A minibinder against a Streptomyces DUF3052 family protein

An arginine on a helix of the target, a DUF3052 family protein from Streptomyces, offered a binder a charged tip, a long aliphatic stem and backbone groups for hydrogen bonding. Beside it lay a leucine and strands bearing a tryptophan and another arginine. The binder was a helical protein of 67 residues.

Target sequence: MTSAAEQEEIDYGARLGFSHGLVVQELGQDDDVDDSLRESVEEAIGESLVGEDHQVTVDVVLLWFRQGDGDLVDILTEAADPLSDDGHIWVLTPQTGKPGHVEPGEIGEAAPTAGLSQTGTVPAGAWTASRLIRPKTASRPTEQWGTSSV

Starting binder: SAVEAIKELAKLFDDNKINVFEFEYGVRYLLYYYGGDREEYRKQLEEYYKKLPDSDAYFVIIDVLNQ

Modelled complex:
């Protein structure tokens, strides 16, 4: 039982749903990232994170983003480019009170312009992790409602 | 009740026994299953979690309630 006093370390690789065999690209790495989080993700997937030079499809993008890094819509658009159709982006932004903090609402407001939809937000130490996906169109017919599909 | 079930699920999340996808899905399911007034649930959960500053589950619950 975890006491209410203090948690020394949370396994964010497990908490954020990373699993063995995923290809995870890291963007925006710098000296301020949470190294324990990065290592927990690598342990969960069983591989090193791939870098910005990676040119093939990835399952998840881990994007560290701070105020001052550039245009958020452009960065998200580029981050989504190698992403598989069923993949997602975890955008990690510094929390209020930290250098380069980004309000959580900024990610959700920018995502649609980049062709993405925010599906969740979770605290991650000094960072906030926002999950973005390519939206499934609401008007896309399903095979169960088709005339001849079944 | 929905609030009590959500608190139990949140304990599993805070203890890292379920991941965030499982927790989000569970909260959505419980809100659907029990029905009721989401704003009433929000008030009860907010009051409960004011006393648990180390709980990350509250932020995830609030995010789901805002959807």
């Amino acid at each position: 039982m975890t006491s209410a006093a203090e948690q020394e370390e949370i396994d964010y690789g497990a908490r954020l749903g990373f699993s063995h065999g995923l290809v995870v690209q890291e963007l925006g790495q710098d000296d301020d990232v949470d190294d324990s989080l990065r290592e927990s993700v690598e342990e969960a997937i069983g591989e090193s994170l791939v870098g910005e030079d990676h040119q093939v499809t990835v399952d998840v993008v881990l994007l560290w983003f701070r105020q001052g890094d550039g245009d958020l819509v452009d960065i998200l658009t580029e981050a989504a480019d190698p992403l598989s159709d069923d993949g997602h982006i975890w955008v990690l932004t510094p929390q209020t009170g930290k250098p380069g903090h980004v309000e959580p609402g900024e990610i959700g407001e920018a995502a649609p312009t980049a062709g993405l939809s925010q599906t969740g937000t979770v605290p991650a130490g000094a960072w906030t992790a926002s999950r973005l996906i390519r939206p499934k169109t609401a008007s896309r017919p399903t095979e169960q409602w088709g005339t001849s599909s079944v | 009740s929905a609030v009590e079930a959500i608190k139990e699920l949140a304990k599993l999340f805070d203890d890292n026994k379920i991941n965030v996808f499982e927790f989000e899905y569970g909260v959505r399911y419980l809100l659907y299953y029990y029905g009721g007034d989401r704003e009433e649930y929000r008030k009860q959960l907010e009051e409960y979690y004011k006393k648990l500053p180390d709980s990350d589950a509250y932020f995830v619950i609030i995010d789901v309630l805002n959807q």

All structures and binding changes described here were computed, and none was checked by measurement. Each trial mutated the current lead, initially the starting binder, and was compared with it.

The first trial combined F21Y and D63E. Binder F21 rested against target L16, G17, W90 and R131, while D63 hydrogen-bonded to the backbone of target T121. The variant was predicted to bind far less strongly. It could not be placed reliably on the target; an added hydroxyl may have suited the largely nonpolar patch poorly.

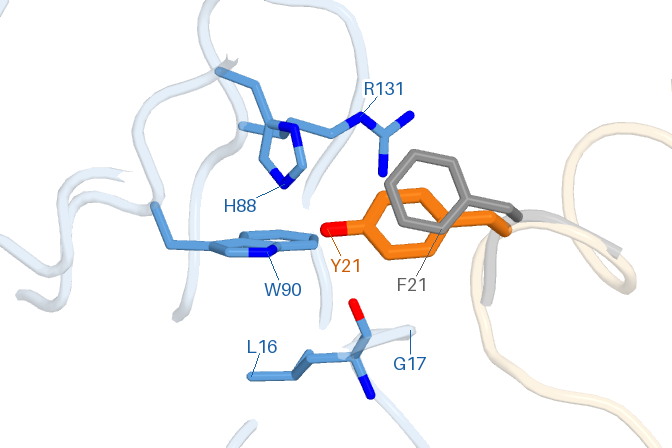
F21Y laid onto the lead's pose near target L16, W90 and R131, with the old side chain gray, the new one orange and target residues blue. Only one of the repeated predictions is pictured each time, with dashes for its possible hydrogen bonds; only those that persist from model to model count as bonds in the text.

A10G and D63N altered a residue with no lasting target contact and the aspartate bonded to target T121. The prediction was essentially no change in binding. N63 only grazed target G120 and T121, so the charge appeared dispensable.

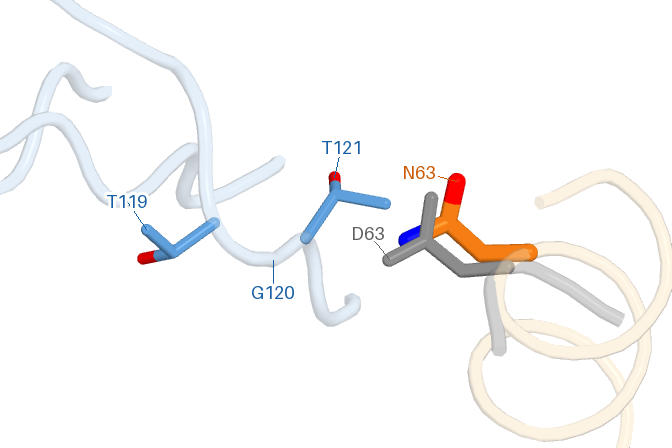
D63N beside target T119, G120 and T121.

F13E, N16Y and F21Y came next. Besides the contacts of F21, binder F13 and N16 both held target R15, and N16 bonded to the backbone of target D11. Predicted engagement waned sharply. No dependable pose emerged, and the loss could not be assigned to one mutation.

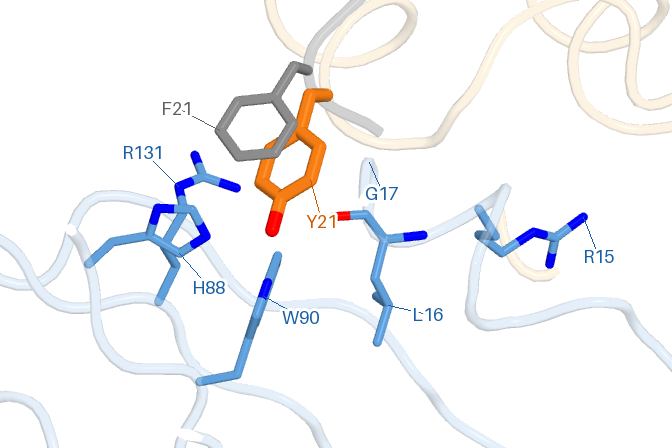
F21Y laid onto the lead's pose near target R15, L16, W90 and R131.

F21M and V60Y replaced the ring lying against target L16 and W90 and a valine touching target V122. The variant was expected to associate much less readily. Y60 hydrogen-bonded to target T119 and lay along G120 to V122, but M21 kept only R131, and binder D14 lost its bond to target R15. A flexible methionine probably could not cover the surface as the flat ring had.

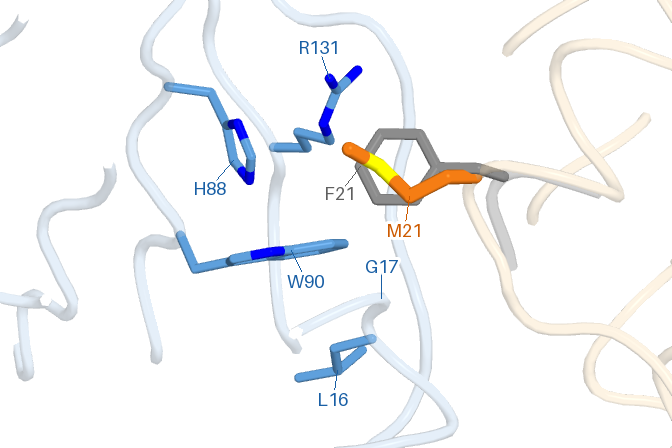
F21M with target L16, W90 and R131.

A10G and D63N were then joined by F23A; of the original residues, only D63 held the target, at T121. Computed binding was about as strong as the current lead's. N63 brushed target T119 to T121, binder Q67 bonded to the T119 backbone, and F21 slipped off W90. Adding F23A thus made little net difference.

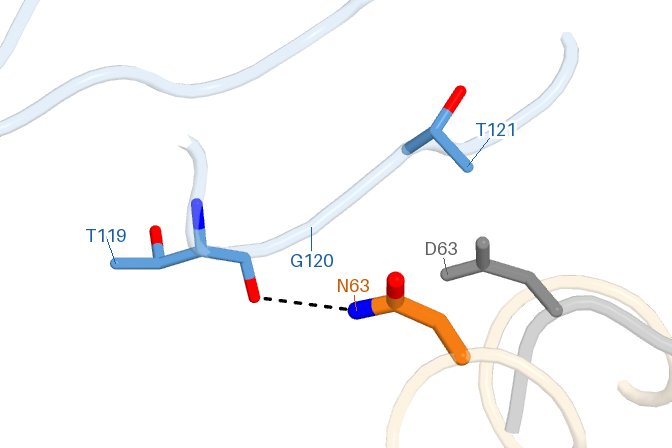
D63N near target T119, G120 and T121.

Another trial grouped F23A, I62Q and D63N. Neither F23 nor I62 had a persistent target contact, unlike D63 at T121. The model gave a better binder, which became the current lead. N63 lay against target G120 and bonded to the T121 backbone, although binder V60 left V122. Comparison with the preceding trial pointed to I62Q or the retention of A10, but neither position contacted the target.

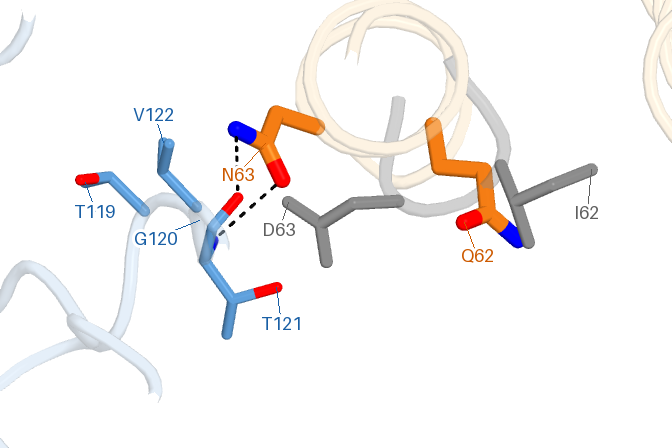
D63N and I62Q with target T119 to V122.

L45F and Y58L changed residues in the binder's third and fourth helices, both without steady contact with the target. Predicted engagement intensified, and both were carried forward. The new side chains also stayed off the target, but binder N16 regained a bond to the D11 backbone that had lapsed since the start. Altered packing within the binder was a possible cause.

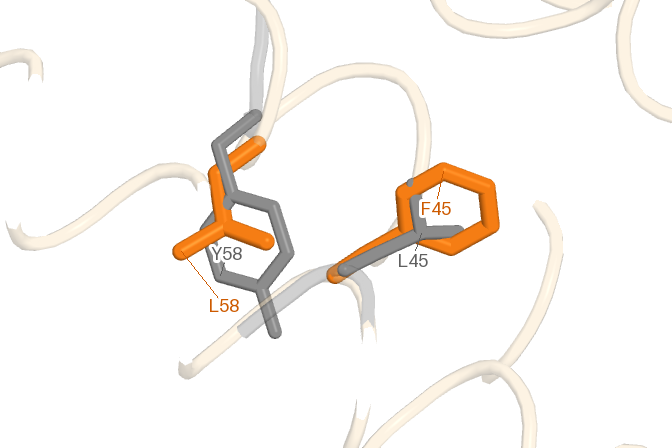
L45F and Y58L, with the unmutated binder laid onto the variant's pose and no target residue close enough to draw.

F13K, D14Y and V20Y involved residues whose backbones hydrogen-bonded to target R15; binder V20 also nestled against target L16, W90 and V122. Association was predicted to be far poorer. The variant found no credible pose. Lysine may have been repelled by R15, and tyrosine may have been too bulky for the valine's place.

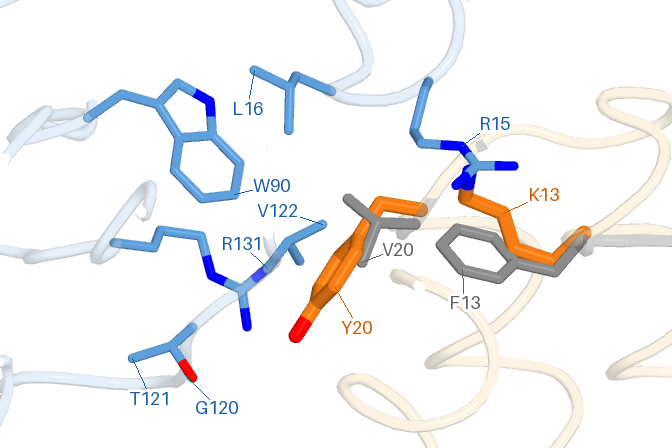
V20Y and F13K laid onto the lead's pose near target R15, L16, W90 and V122.

F21Y was next combined with R28K and N63D. Binder F21 by now also touched target H88, R28 had no steady partner, and N63 met G120 and T121. The variant was predicted to bind much less strongly. D63 kept the asparagine's contacts and K28 made none, whereas Y21 hydrogen-bonded to H88 and lost L16 and W90. The polar bond seemed a poor exchange for nonpolar packing.

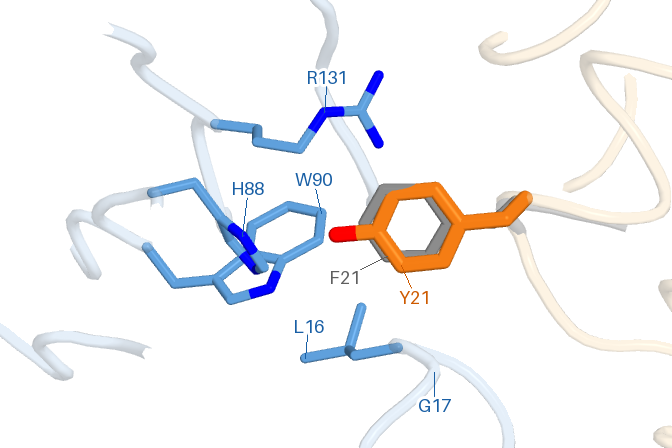
F21Y among target L16, H88, W90 and R131.

V20S and E24L replaced the valine against target L16, W90 and V122 and a glutamate salt-bridged to target R131. The computed result was a far worse binder. Its placement was uncertain, plausibly because a nonpolar contact and a charge pair had been removed together.

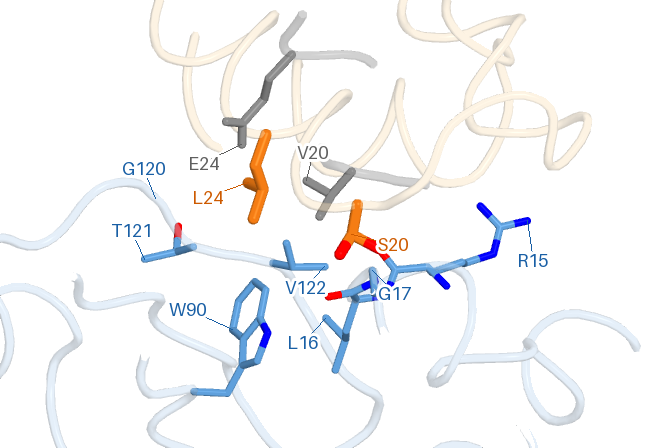
V20S and E24L with target R15, L16, W90 and V122.

E24V and F59I changed the partner of target R131 and a ring resting on target P123. Modelled engagement fell steeply. The binder shifted: I59 still met P123, but V24 touched target W145 in place of R131, and binder N16 and N63 lost their backbone partners. The salt bridge may have helped fix the orientation.

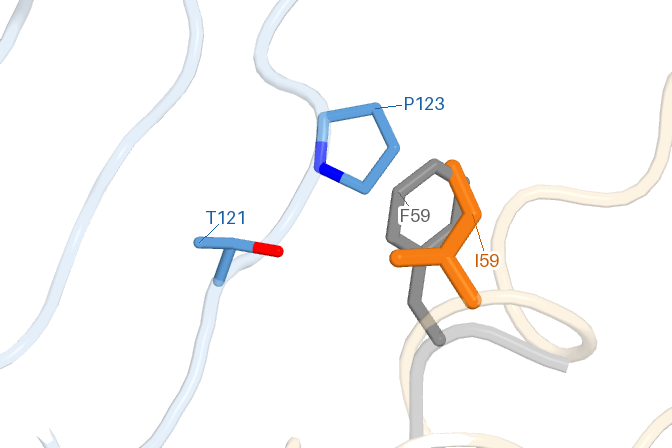
F59I beside target T121 and P123.

F21I, E24W and D56E altered both binder residues touching target R131, along with an aspartate that paired with target R15 and touched P123. The variant was expected to associate far less readily. In a displaced pose, E56 preserved the aspartate's contacts, but I21 retained only R131 and W24 lay against target T119. Binder D14 and N16 lost hydrogen bonds. Neither nonpolar replacement appeared able to do its predecessor's job.

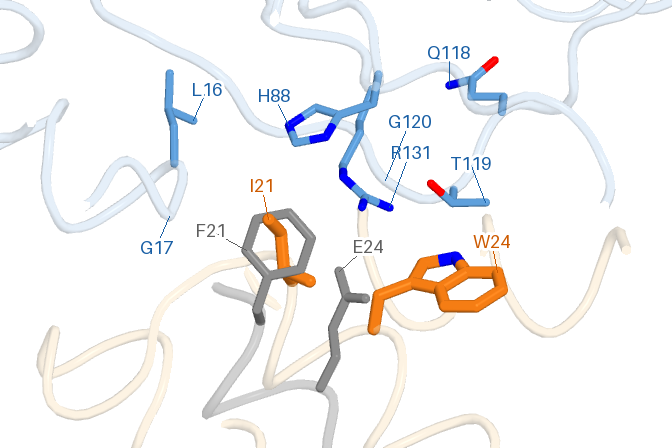
F21I and E24W with target L16, H88, T119 and R131.

F21I and D56E were also tried with F59Y, changing the ring on target L16 and W90 and both residues on target P123. Predicted binding was weaker than the current lead's. The pose moved, I21 again kept only R131, and the same D14 and N16 bonds disappeared, while Y59 reached V122 as well as P123. The milder loss might have reflected the retained E24 or the broader contact of Y59.

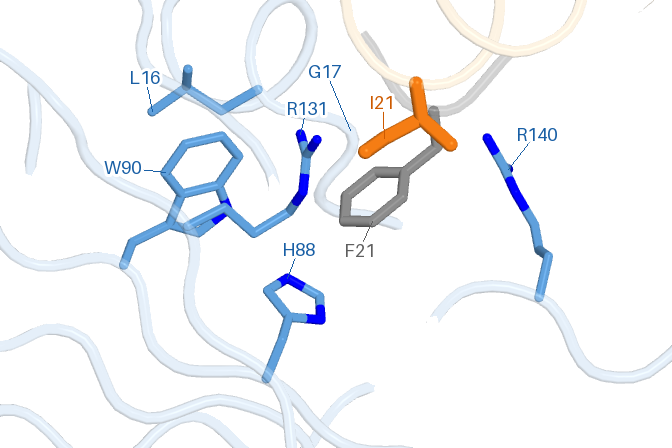
F21I near target L16, W90 and R131.

A10G, Y33L and L52Q all fell at binder positions lacking sustained target contact. The prediction was a better binder, and it became the current lead. The replacements made no steady contacts either, so the interface did not explain the gain.

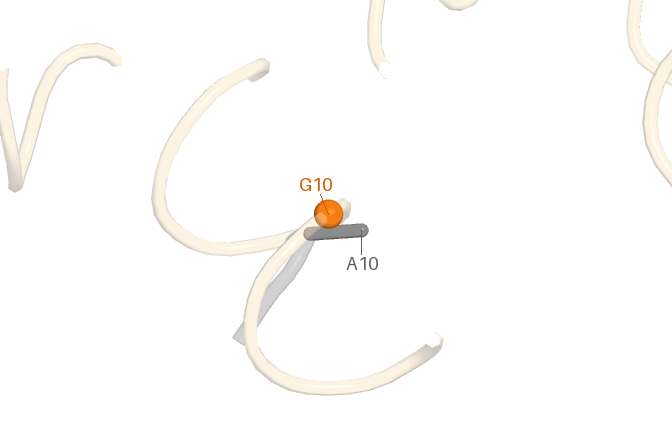
A10G, with no target residue near enough to draw.

G10A, E24S and N63D changed a noncontacting glycine, the glutamate paired with target R131 and the asparagine at target G120 and T121. Computed engagement dropped greatly. D63 kept the asparagine's contacts, while S24 touched target W145 and formed no salt bridge. Since changes at 10 and 63 had earlier mattered little together, the lost charge pair was the likeliest cause.

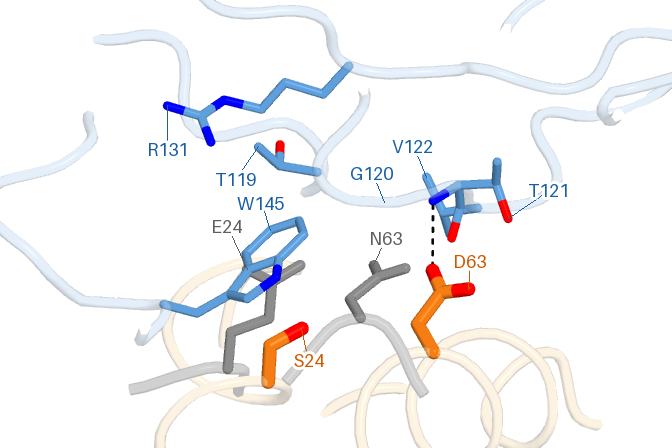
N63D and E24S with target G120, T121, R131 and W145.

F13L and F21M replaced the rings against target R15 and against target L16, H88 and W90. The variant was modelled as associating much less readily. L13 held on to R15, but M21 kept only G17 and R131. As the pose shifted, binder V20 left L16, D14 lost its bond to R15 and E24 parted from R131, suggesting that the ring at 21 had supported neighbouring contacts.

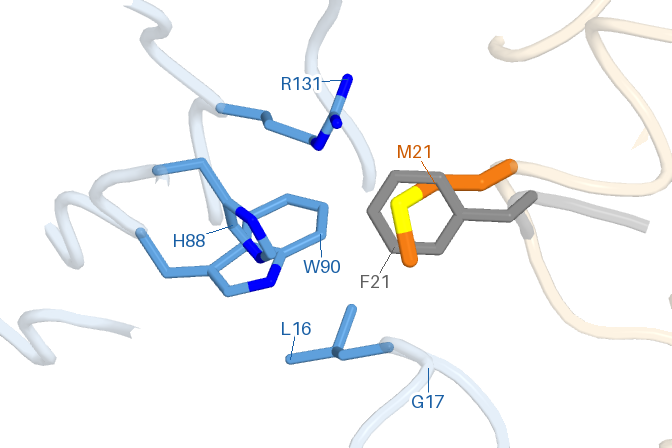
F21M near target L16, H88, W90 and R131.

F13Y and F59W enlarged the rings on target R15 and P123. The variant was predicted to bind about as strongly as the current lead, which was retained. Y13 kept its R15 contacts and W59 spread across target T121 to P123, while binder V20 lost V122. Both positions apparently had room for a larger ring, with no net benefit.

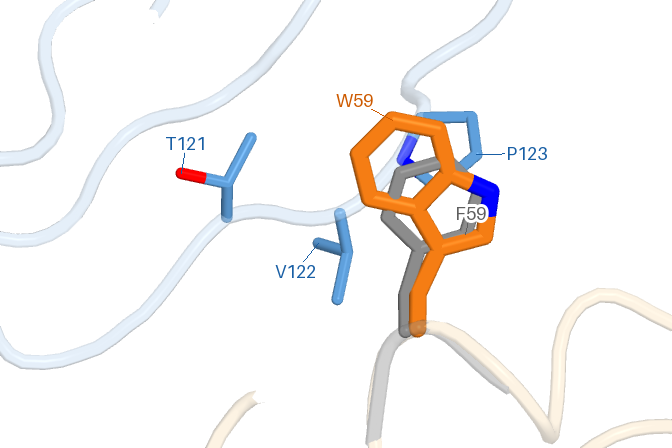
F59W against target T121, V122 and P123.

The best design carried A10G, F23A, Y33L, L45F, L52Q, Y58L, I62Q and D63N. It was predicted to bind far better than the starting binder, with a confidently modelled interface.

Final binder: SAVEAIKELGKLFDDNKINVFEAEYGVRYLLYLYGGDREEYRKQFEEYYKKQPDSDALFVIQNVLNQ

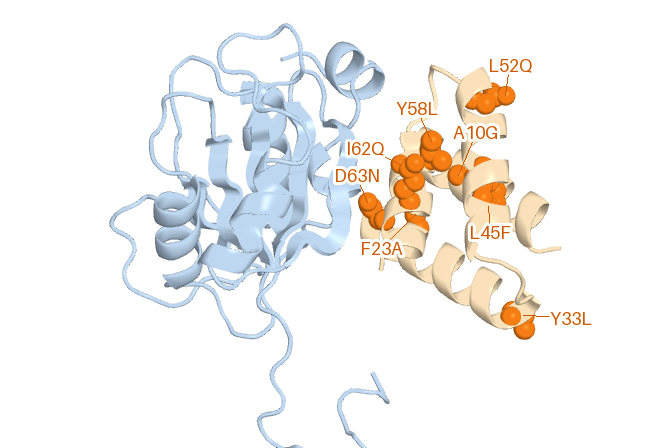
The final complex, with the target pale blue, the binder pale orange and side chains differing from the start as orange spheres.

The predictions favored phenylalanine at binder 21, covering target L16, G17, H88, W90 and R131, with a compact valine at 20 and a glutamate at 24 to pair with R131. Every variant that changed one of these fared worse, although none was changed alone. Target R15 was held by the backbones of binder 13, 14 and 20, a hydrogen bond from N16, packing from F13 and N19, and a salt bridge from D56. Along the target's strand, the favored design placed an aromatic ring at 59 on P123, with N63 and Q67 bonding to the backbones of T121 and T119. Larger rings were tolerated at 13 and 59. The changes to avoid were tyrosine or nonaromatic residues at 21, loss of the acid at 24, and bulky or polar replacements at 20. Predicted gains came in variants that preserved this core and mostly changed positions outside the interface.